Client: My target is a PPOX class F420-dependent oxidoreductase from Actinomycetota: MDIDALARAKYLSLTTFKRDGSAVATPVWLVREDDALLVITHGSSAKVRRIRNDPHVLLAPCDARGRMKGEQIAGLAVLQDPVETERITALIRKRYGLLGWMLTRRGSDDRTGIRISVG

My starting binder is a nanobody: QVQLVESGGGLVQAGGSLRLSCAASGRTFGIRAMGWYRQAPGKQRELVAAINDDGDTLYGDFVKGRFTISRGNAKNTVYLQMNSLSVEDTAVYYCAAAGGNNLLLLAGLPEFWDYWGQGTQVTVSS

Predicted starting complex, target first:
């Protein structure tokens, strides 16, 4: 499984790790840019706190409920500043259309972009 | 198999408060998110609040800080504390549960909530 295969998926299973080493997988929307995958989430979410503590993640294609459709691949997640977060939001809206707008509705100021390198 | 049972609905004066409860029973270990929807007569069902197994929360825009969703210690029960109620809050309130834990996706894709309760009526009188 490589970044090309991950990027073709409608949903990405993003696995982050708690301090005790246990894993939490969440389905997220994604868009590819160059050799990275870009994701939007709420900045106060538990996955953001986990990435701040441990940026190593696992990635797999999945369905909307998070059921994995392939092997997991290691990645490194980097939280993005507000300017990059707005740019990533626009890319997500472009890829996912009306549903992308529902995810990124105006009035939610607590968004954080995540840039994920594979490998 | 999961069954959801709501309680705590009823009649309340405007400005008052109610606390709704929803208990899940059955094969509940697969539940990763729970939430509350409401439906007033002639309107579409709309998200009130949701909470996942990480403690993340999401509220409908109309809530404006008046309602709080929380989980019980056993994590198979959710509560909705509703304060500063107005006539516009009159509706049937439904509990929902899902195996997915991304609240943004669940709010945008209501058909992915796997289980629904029967609903409890909340009526706010002026």
């Amino acid at each position: 499984m490589d970044i090309d295969a991950l990027a073709r998926a409608k949903y990405l299973s993003l696995t982050t790790f708690k301090r005790d080493g246990s894993a939490v997988a969440t389905p997220v929307w994604l868009v590819r840019e160059d050799d990275a995958l870009l994701v939007i989430t709420h900045g106060s979410s538990a996955k953001v706190r986990r990435i701040r503590n441990d940026p190593h993640v696992l990635l797999a294609p999945c369905d909307a409920r998070g059921r994995m459709k392939g092997e997991q691949i290691a990645g490194l997640a980097v939280l993005q500043d507000p300017v990059e977060t707005e740019r990533i939001t626009a890319l997500i809206r472009k890829r996912y259309g009306l549903l992308g707008w529902m995810l990124t509705r105006r009035g939610s100021d607590d968004r954080t972009g995540i840039r994920i390198s594979v490998g | 198999q999961v069954q959801l049972v709501e309680s705590g609905g009823g009649l309340v004066q405007a400005g008052g408060s109610l606390r709704l409860s929803c208990a899940a029973s059955g094969r509940t270990f697969g539940i990763r998110a729970m939430g509350w929807y409401r439906q007033a007569p002639g309107k579409q069902r709309e998200l009130v609040a949701a909470i996942n197994d990480d403690g993340d929360t999401l509220y409908g825009d109309f809530v404006k800080g008046r309602f709080t969703i929380s989980r019980g210690n056993a994590k198979n029960t959710v509560y909705l504390q509703m304060n500063s109620l107005s006539v516009e809050d009159t509706a049937v309130y439904y509990c929902a549960a899902a195996g997915g834990n991304n609240l943004l996706l669940l709010a945008g894709l209501p058909e992915f909530w796997d289980y629904w309760g029967q609903g409890t009526q909340v009526t706010v009188s002026s």

Where do they meet?

Consultant: The binder's CDR2 loop sits against target Ser45, Ala46 and Arg50. CDR3 follows the target strand around Thr26, reaching a hydrophobic patch at Trp29, Leu99 and Leu103 and a loop carrying Arg65. Numbering is sequential along each chain, with no antibody scheme. All structures and outcomes here are computed, not measured.

Client: Binder Asp54 rests on target Ala46 and forms a salt bridge with Arg50. Does Asp54→Tyr make the binder stickier?

Consultant: No, it is predicted to be far less sticky, with no reliable pose. A bulky neutral ring probably cannot replace the charge pairing.

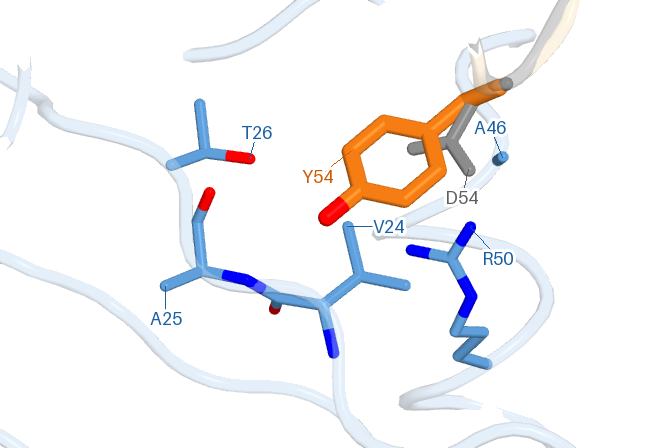
Asp54→Tyr laid onto the earlier pose, with the old side chain gray, the new orange, and target residues including Ala46 and Arg50 blue. In every panel, a dashed line is a polar contact in that particular model; the description keeps to bonds found in a majority of the models.

Client: Binder Leu58 only grazes target His42. Does Leu58→Gly hurt or help?

Consultant: It hurts predicted binding and leaves the pose uncertain. So faint a contact hardly explains that, though glycine may loosen the backbone.

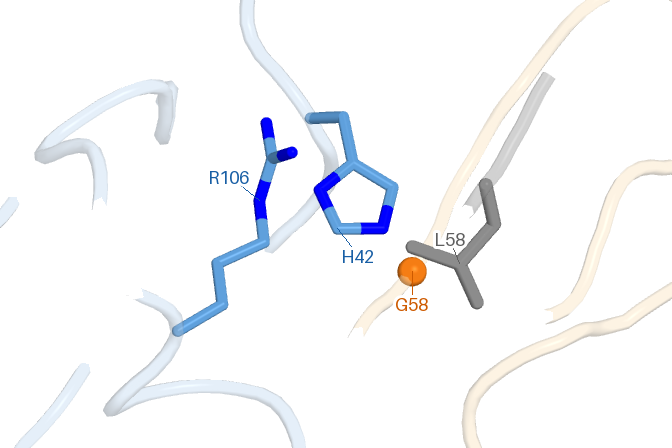
Leu58→Gly beside target His42 and Arg106.

Client: Near Asp54's salt bridge, binder Asp56 touches target Ser45 and hydrogen-bonds to the Ala46 backbone. Does Asp54→Tyr with Asp56→Ala enhance binding?

Consultant: No, modelled binding falls sharply, and no clear pose emerges. Both polar anchors are presumably lost, but Asp54→Tyr is already damaging alone, so alanine's share is unknown.

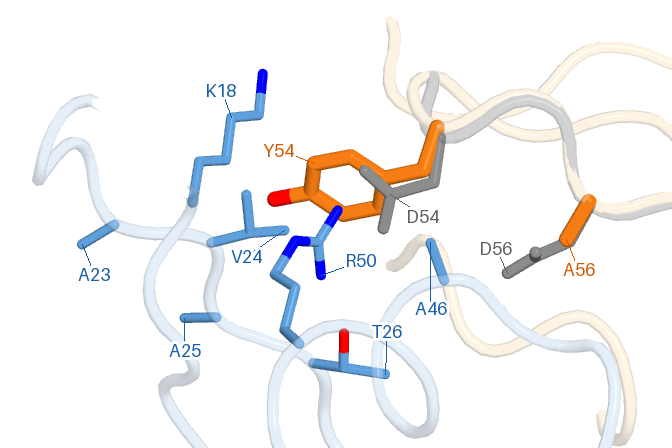
Asp54→Tyr and Asp56→Ala laid onto the earlier pose, near target Ala46 and Arg50.

Client: Binder Asn101 hydrogen-bonds to the backbone of target Ala25 and lies against Thr26. How would you classify Asn101→Ser?

Consultant: As affinity-reducing in the prediction. Its placement is unresolved, but serine may be too short to reach that strand.

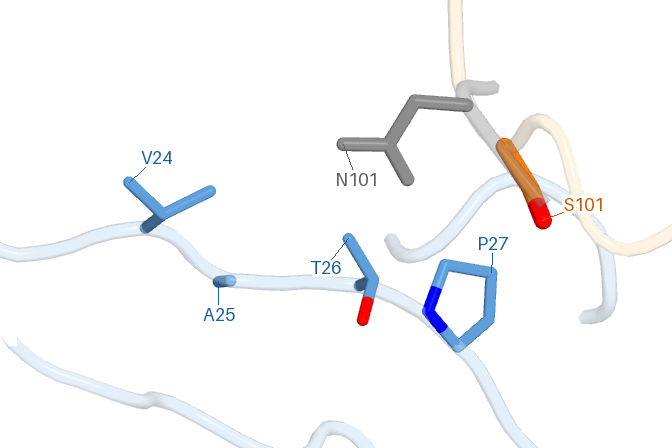
Asn101→Ser beside target Ala25, Thr26 and Pro27.

Client: Binder Phe112 leans on target Ala64 and Arg65. Is the Phe112→Leu mutant stickier?

Consultant: Yes, it is predicted to be much stickier, and it becomes the baseline. Leucine meets the same residues, so the contacts alone don't explain the gain. A smaller aliphatic side chain may fit this loop more comfortably than a ring.

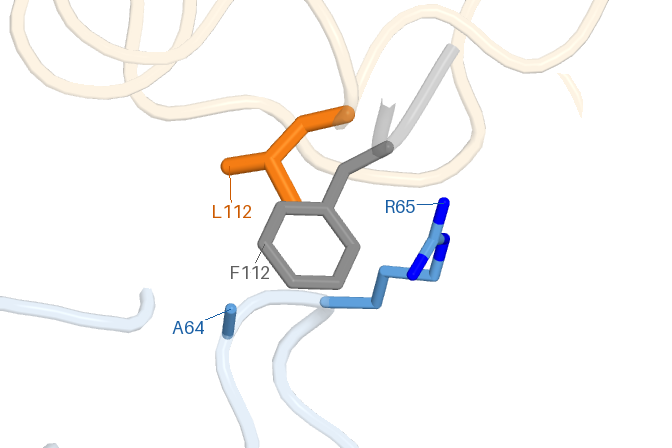
Phe112→Leu against target Ala64 and Arg65.

Client: Binder Asp56 holds target Ser45 and Ala46, while binder Tyr59 has no lasting contact. Do Asp56→Trp and Tyr59→Gln help or hurt?

Consultant: Together they badly hurt predicted binding, leaving no trustworthy pose. Tryptophan may be too large for the spot where the target's helix begins, though the glutamine could contribute.

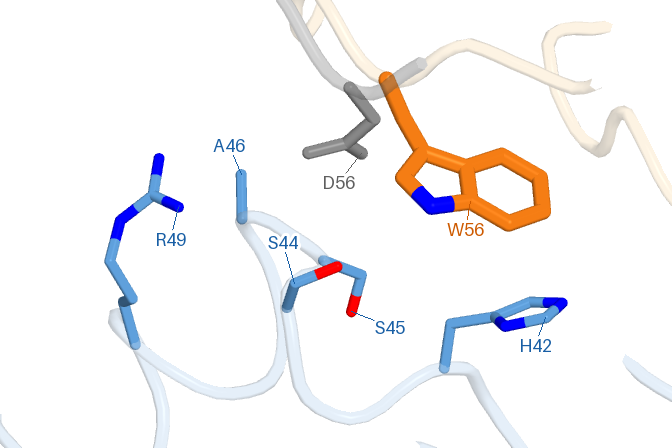
Asp56→Trp near target Ser45, Ala46 and Arg49.

Client: Does Asp56→Leu at that same spot enhance binding alongside Asn101→Gln? In the baseline, binder Asn101 hydrogen-bonds to target Ala25 and Thr26.

Consultant: No, computed binding is greatly reduced, and the pose is uncertain. Leucine's side chain cannot accept a hydrogen bond, and glutamine may overreach the strand. Either could be responsible.

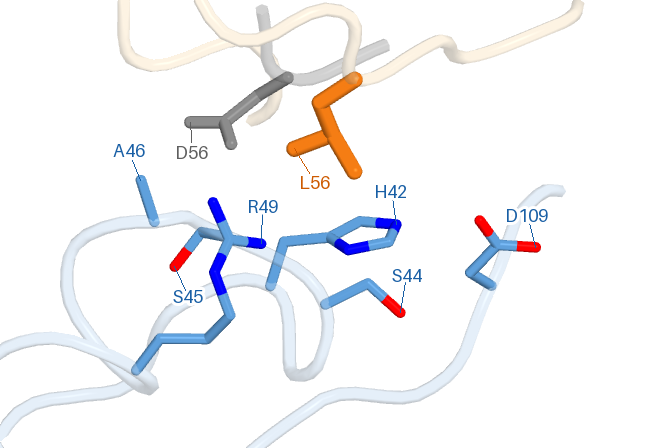
Asp56→Leu near target His42, Ser45 and Ala46.

Client: Binder Gly100 and Gly108 just brush target Arg65 and Met102, respectively. How do you classify Gly100→Asn with Gly108→Ala?

Consultant: As affinity-enhancing by prediction, so both enter the baseline. Asn100 sits on target Pro27 and hydrogen-bonds to the Ala64 backbone, while Ala108 meets target Met102 and Leu103. Binder Leu105 loses target Pro27, and binder Leu112 eases off target Arg65. Filling empty space probably outweighs those losses, though neither substitution can be credited alone.

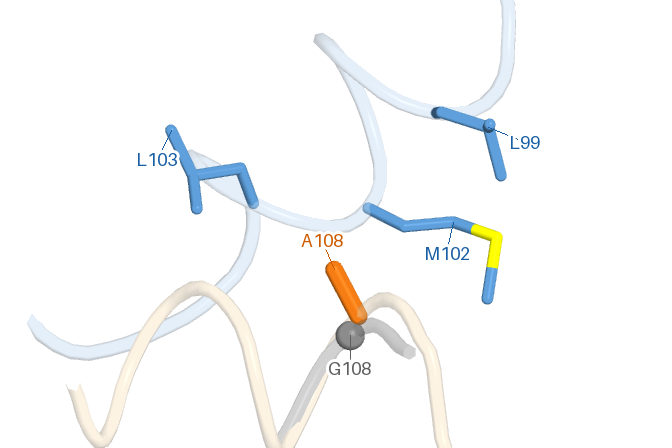
Gly108→Ala beside target Leu99, Met102 and Leu103.

Client: With binder Ala108 on that helix and Asp56 still on target Ser45 and Ala46, do Asp56→Ile and Ala108→Pro make it stickier?

Consultant: No, far less sticky in the model. The binder shifts, putting Ile56 against target His42 and Ser45, and Pro108 against target Trp29 and Trp101. The salt bridge to target Arg50 and the backbone bonds to Ala25 and Ala46 disappear. New hydrophobic contacts apparently cannot compensate.

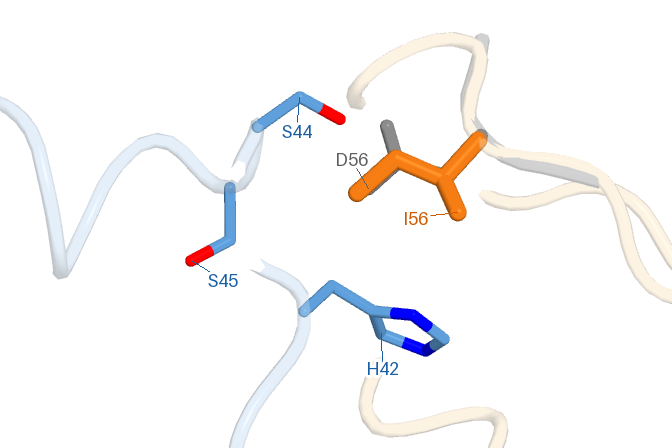
Asp56→Ile near target His42, Ser44 and Ser45, with the old binder laid onto the new pose.

Client: Binder Glu111 skims target Arg65, and binder Leu112 now only skims Ala64 and Arg65. Does Glu111→Asp with Leu112→Tyr hurt or help?

Consultant: It is expected to hurt binding. Tyr112 hydrogen-bonds to target Tyr11 and presses against it and Ala64, while Asp111 makes no stable contact. The extra contacts don't explain the loss. A ring may again suit position 112 poorly, or the shorter acid may attract target Arg65 less.

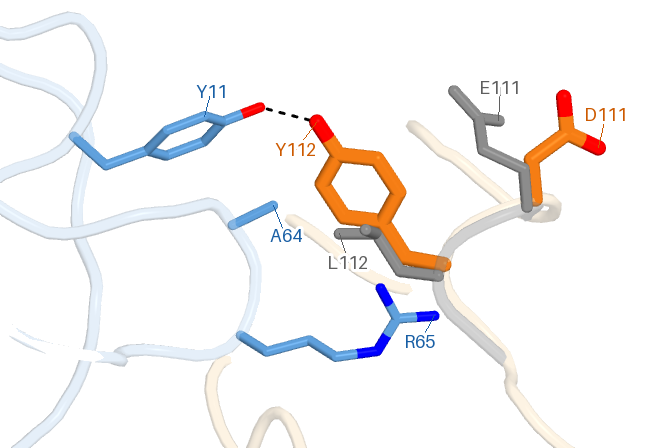
Leu112→Tyr and Glu111→Asp near target Tyr11, Ala64 and Arg65.

Client: Binder Asn100 engages target Pro27 and Ala64, and binder Leu105 touches target Tyr11, Trp29 and Leu103. Does Asn100→Asp with Leu105→Ile enhance binding?

Consultant: No, it strongly reduces predicted binding. Asp100 keeps target Pro27 but loses the Ala64 hydrogen bond, and Ile105 lies on target Tyr11 and Val28. Aspartate lacks the amide's hydrogen-bond donor, a plausible cause, although it is not tested alone.

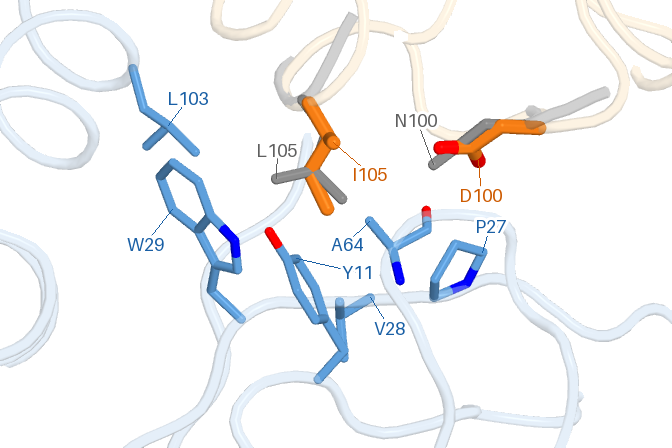
Leu105→Ile and Asn100→Asp among target Tyr11, Pro27, Val28, Trp29 and Ala64.

Client: Binder Leu58 now contacts target His42 and Arg106. Binder Asn102 touches target Thr26 and bonds to the Pro27 backbone. Where do you class Leu58→Asp with Asn102→Asp?

Consultant: The pair is predicted to be affinity-enhancing and is carried forward. Asp58 stays on target His42. Asp102 keeps target Thr26, hydrogen-bonds to Thr41 and forms a salt bridge with Lys47. Binder Leu104 gains target Ile40 and Arg111, though binder Asn101 loses its bond to target Ala25. The new charge pair is a likely contributor, but the substitutions' effects cannot be separated.

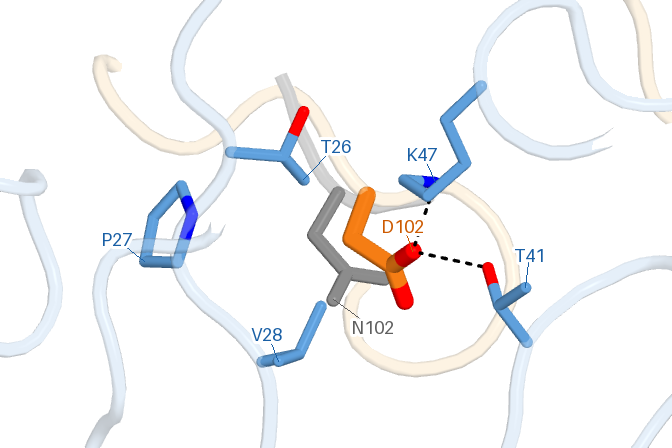
Asn102→Asp beside target Thr26, Thr41 and Lys47.

Client: Binder Leu104 nestles among target Ile40, Thr41, His42, Leu103 and Arg111. Does Leu104→Arg make the binder stickier?

Consultant: No, the prediction is much less sticky. Arginine hydrogen-bonds to target His42 and the backbones of Leu103, Arg106 and Gly107, but brings its positive charge close to target Arg111. Binder Asp58 also loses target His42, and binder Asp102 its bond to target Thr41. Repulsion and poorer packing probably outweigh the added bonds.

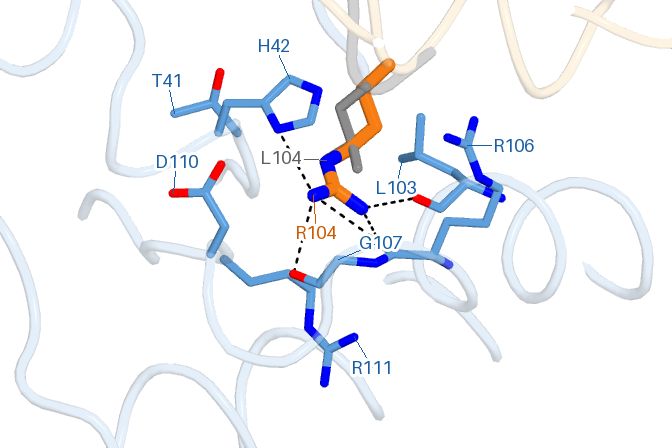
Leu104→Arg among target His42, Leu103, Arg106 and Arg111.

Client: Binder Ala107 scarcely reaches target Arg106. Does Ala107→Phe help or hurt?

Consultant: Neither: predicted binding is about the same, so the baseline keeps alanine. The ring rests on target Arg106, while target His42 gains a hydrogen bond with binder Asp58 and loses contact with binder Leu104. These changes may cancel.

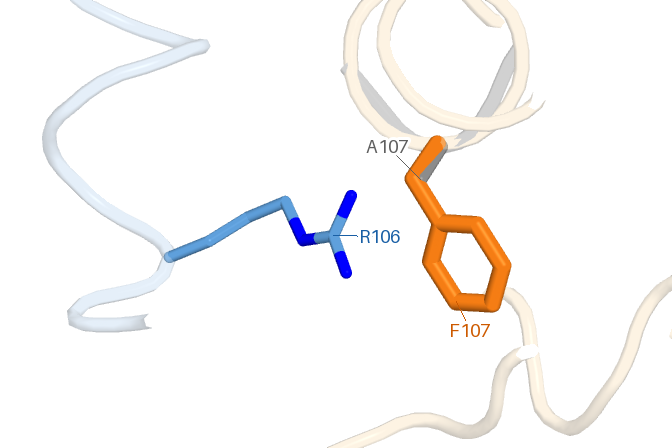
Ala107→Phe beside target Arg106.

Client: Binder Leu105 now lies on target Val28, Trp29 and Leu103, and binder Leu112 grazes target Tyr11 and Ala64. Do Leu105→Ile and Leu112→Ile enhance binding?

Consultant: No, modelled binding is essentially unaltered, and the baseline stands. Ile105 meets target Tyr11, Val28 and Trp29, while Ile112 keeps the same light contacts. Both positions seem to tolerate a similar aliphatic shape, which points toward Asn100→Asp as the problem in the earlier Ile105 mutant.

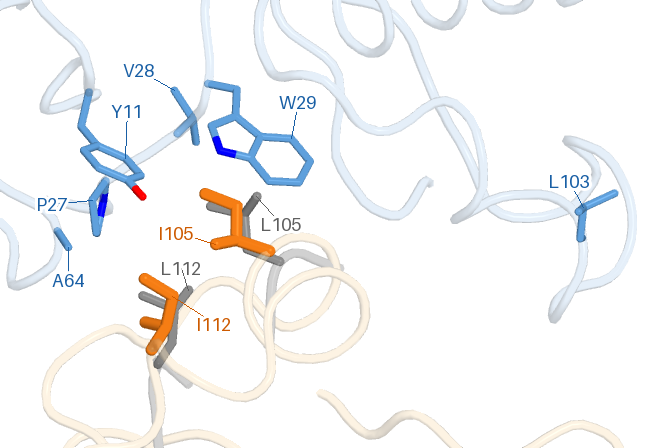
Leu105→Ile and Leu112→Ile near target Tyr11, Val28, Trp29 and Ala64.

Client: Binder Asn100 still holds target Pro27 and Ala64, and binder Asn101 rests on target Thr26. How would you classify Asn100→Phe with Asn101→Thr?

Consultant: As strongly affinity-reducing in the model. Phe100 covers target Tyr11, Pro27 and Ala64 without the backbone hydrogen bond. Thr101 only brushes target Thr26 and Pro27, and binder Asp102 loses Thr26. This stretch seems to need precise polar contacts more than bulk.

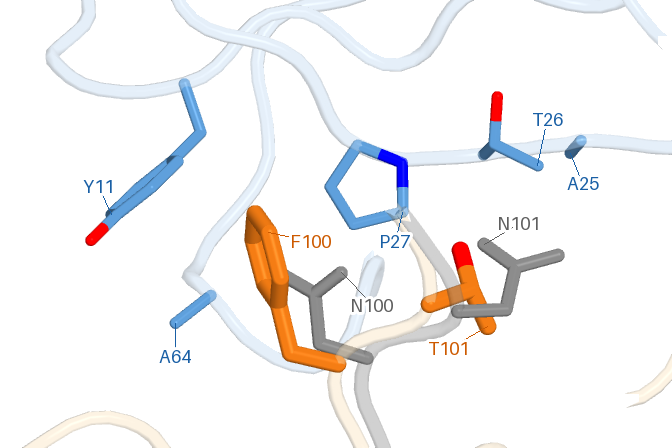
Asn100→Phe and Asn101→Thr near target Tyr11, Thr26, Pro27 and Ala64.

Client: Binder Asp54 pairs with target Arg50, and binder Leu109 sits against target Trp29 and Leu99. Is a mutant with Asp54→Phe and Leu109→Trp stickier?

Consultant: No, it is predicted to be far less sticky, with no dependable pose. A ring at 54 again removes the acid, and tryptophan may crowd the hydrophobic patch, though its own effect is unknown.

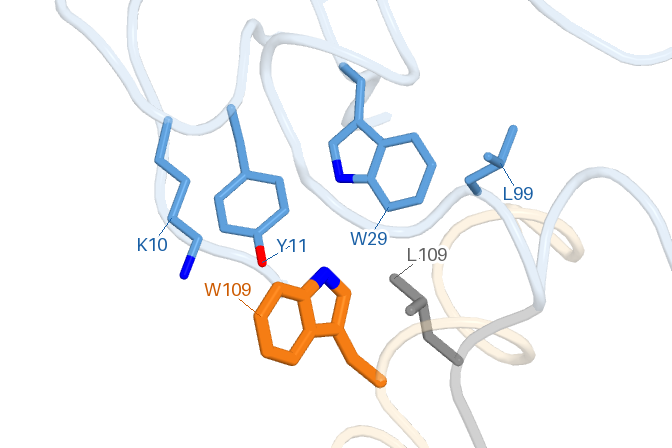
Leu109→Trp near target Tyr11, Trp29 and Leu99.

Client: Which design is best overall?

Consultant: The one carrying Leu58→Asp, Gly100→Asn, Asn102→Asp, Gly108→Ala and Phe112→Leu. It has a confidently modelled interface and is predicted to bind far better than the start: QVQLVESGGGLVQAGGSLRLSCAASGRTFGIRAMGWYRQAPGKQRELVAAINDDGDTDYGDFVKGRFTISRGNAKNTVYLQMNSLSVEDTAVYYCAAAGNNDLLLLAALPELWDYWGQGTQVTVSS

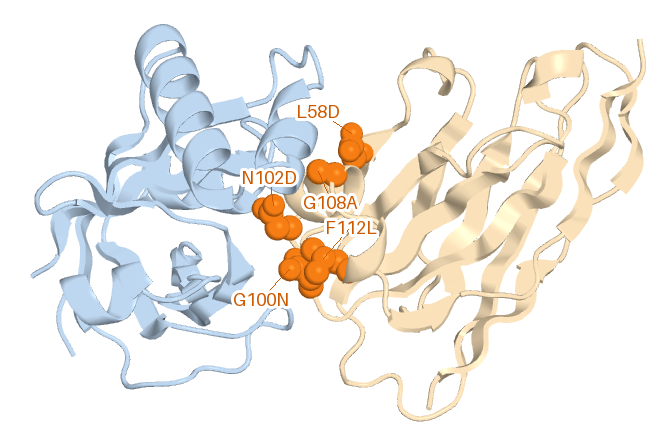
The final complex, with the target pale blue, the binder pale orange and side chains differing from the start as orange spheres.

Client: What does this target want from a binder?

Consultant: The predictions favor acids facing its positive charges: binder Asp54, Asp102 and Asp114 against target Arg50, Lys47 and Arg65, respectively. They also favor compact polar residues, with binder Asp56 and Asn100 bonding to the target backbone at Ala46 and Ala64, and binder Asn101 lying on target Thr26.

For hydrophobic packing, they favor aliphatic side chains: binder Leu104 beside target Ile40, and binder Leu105, Ala108 and Leu109 across the target's Trp29, Leu99 and Leu103 patch. Leucine suits binder position 112, with isoleucine tolerated there and at 105.

In the binder, they argue against rings at 54 or 112, glycine at 58, serine at 101 and arginine at 104. Hydrophobic replacements at 56 and losing the amide at 100 also look unfavorable, though that evidence comes only from paired substitutions.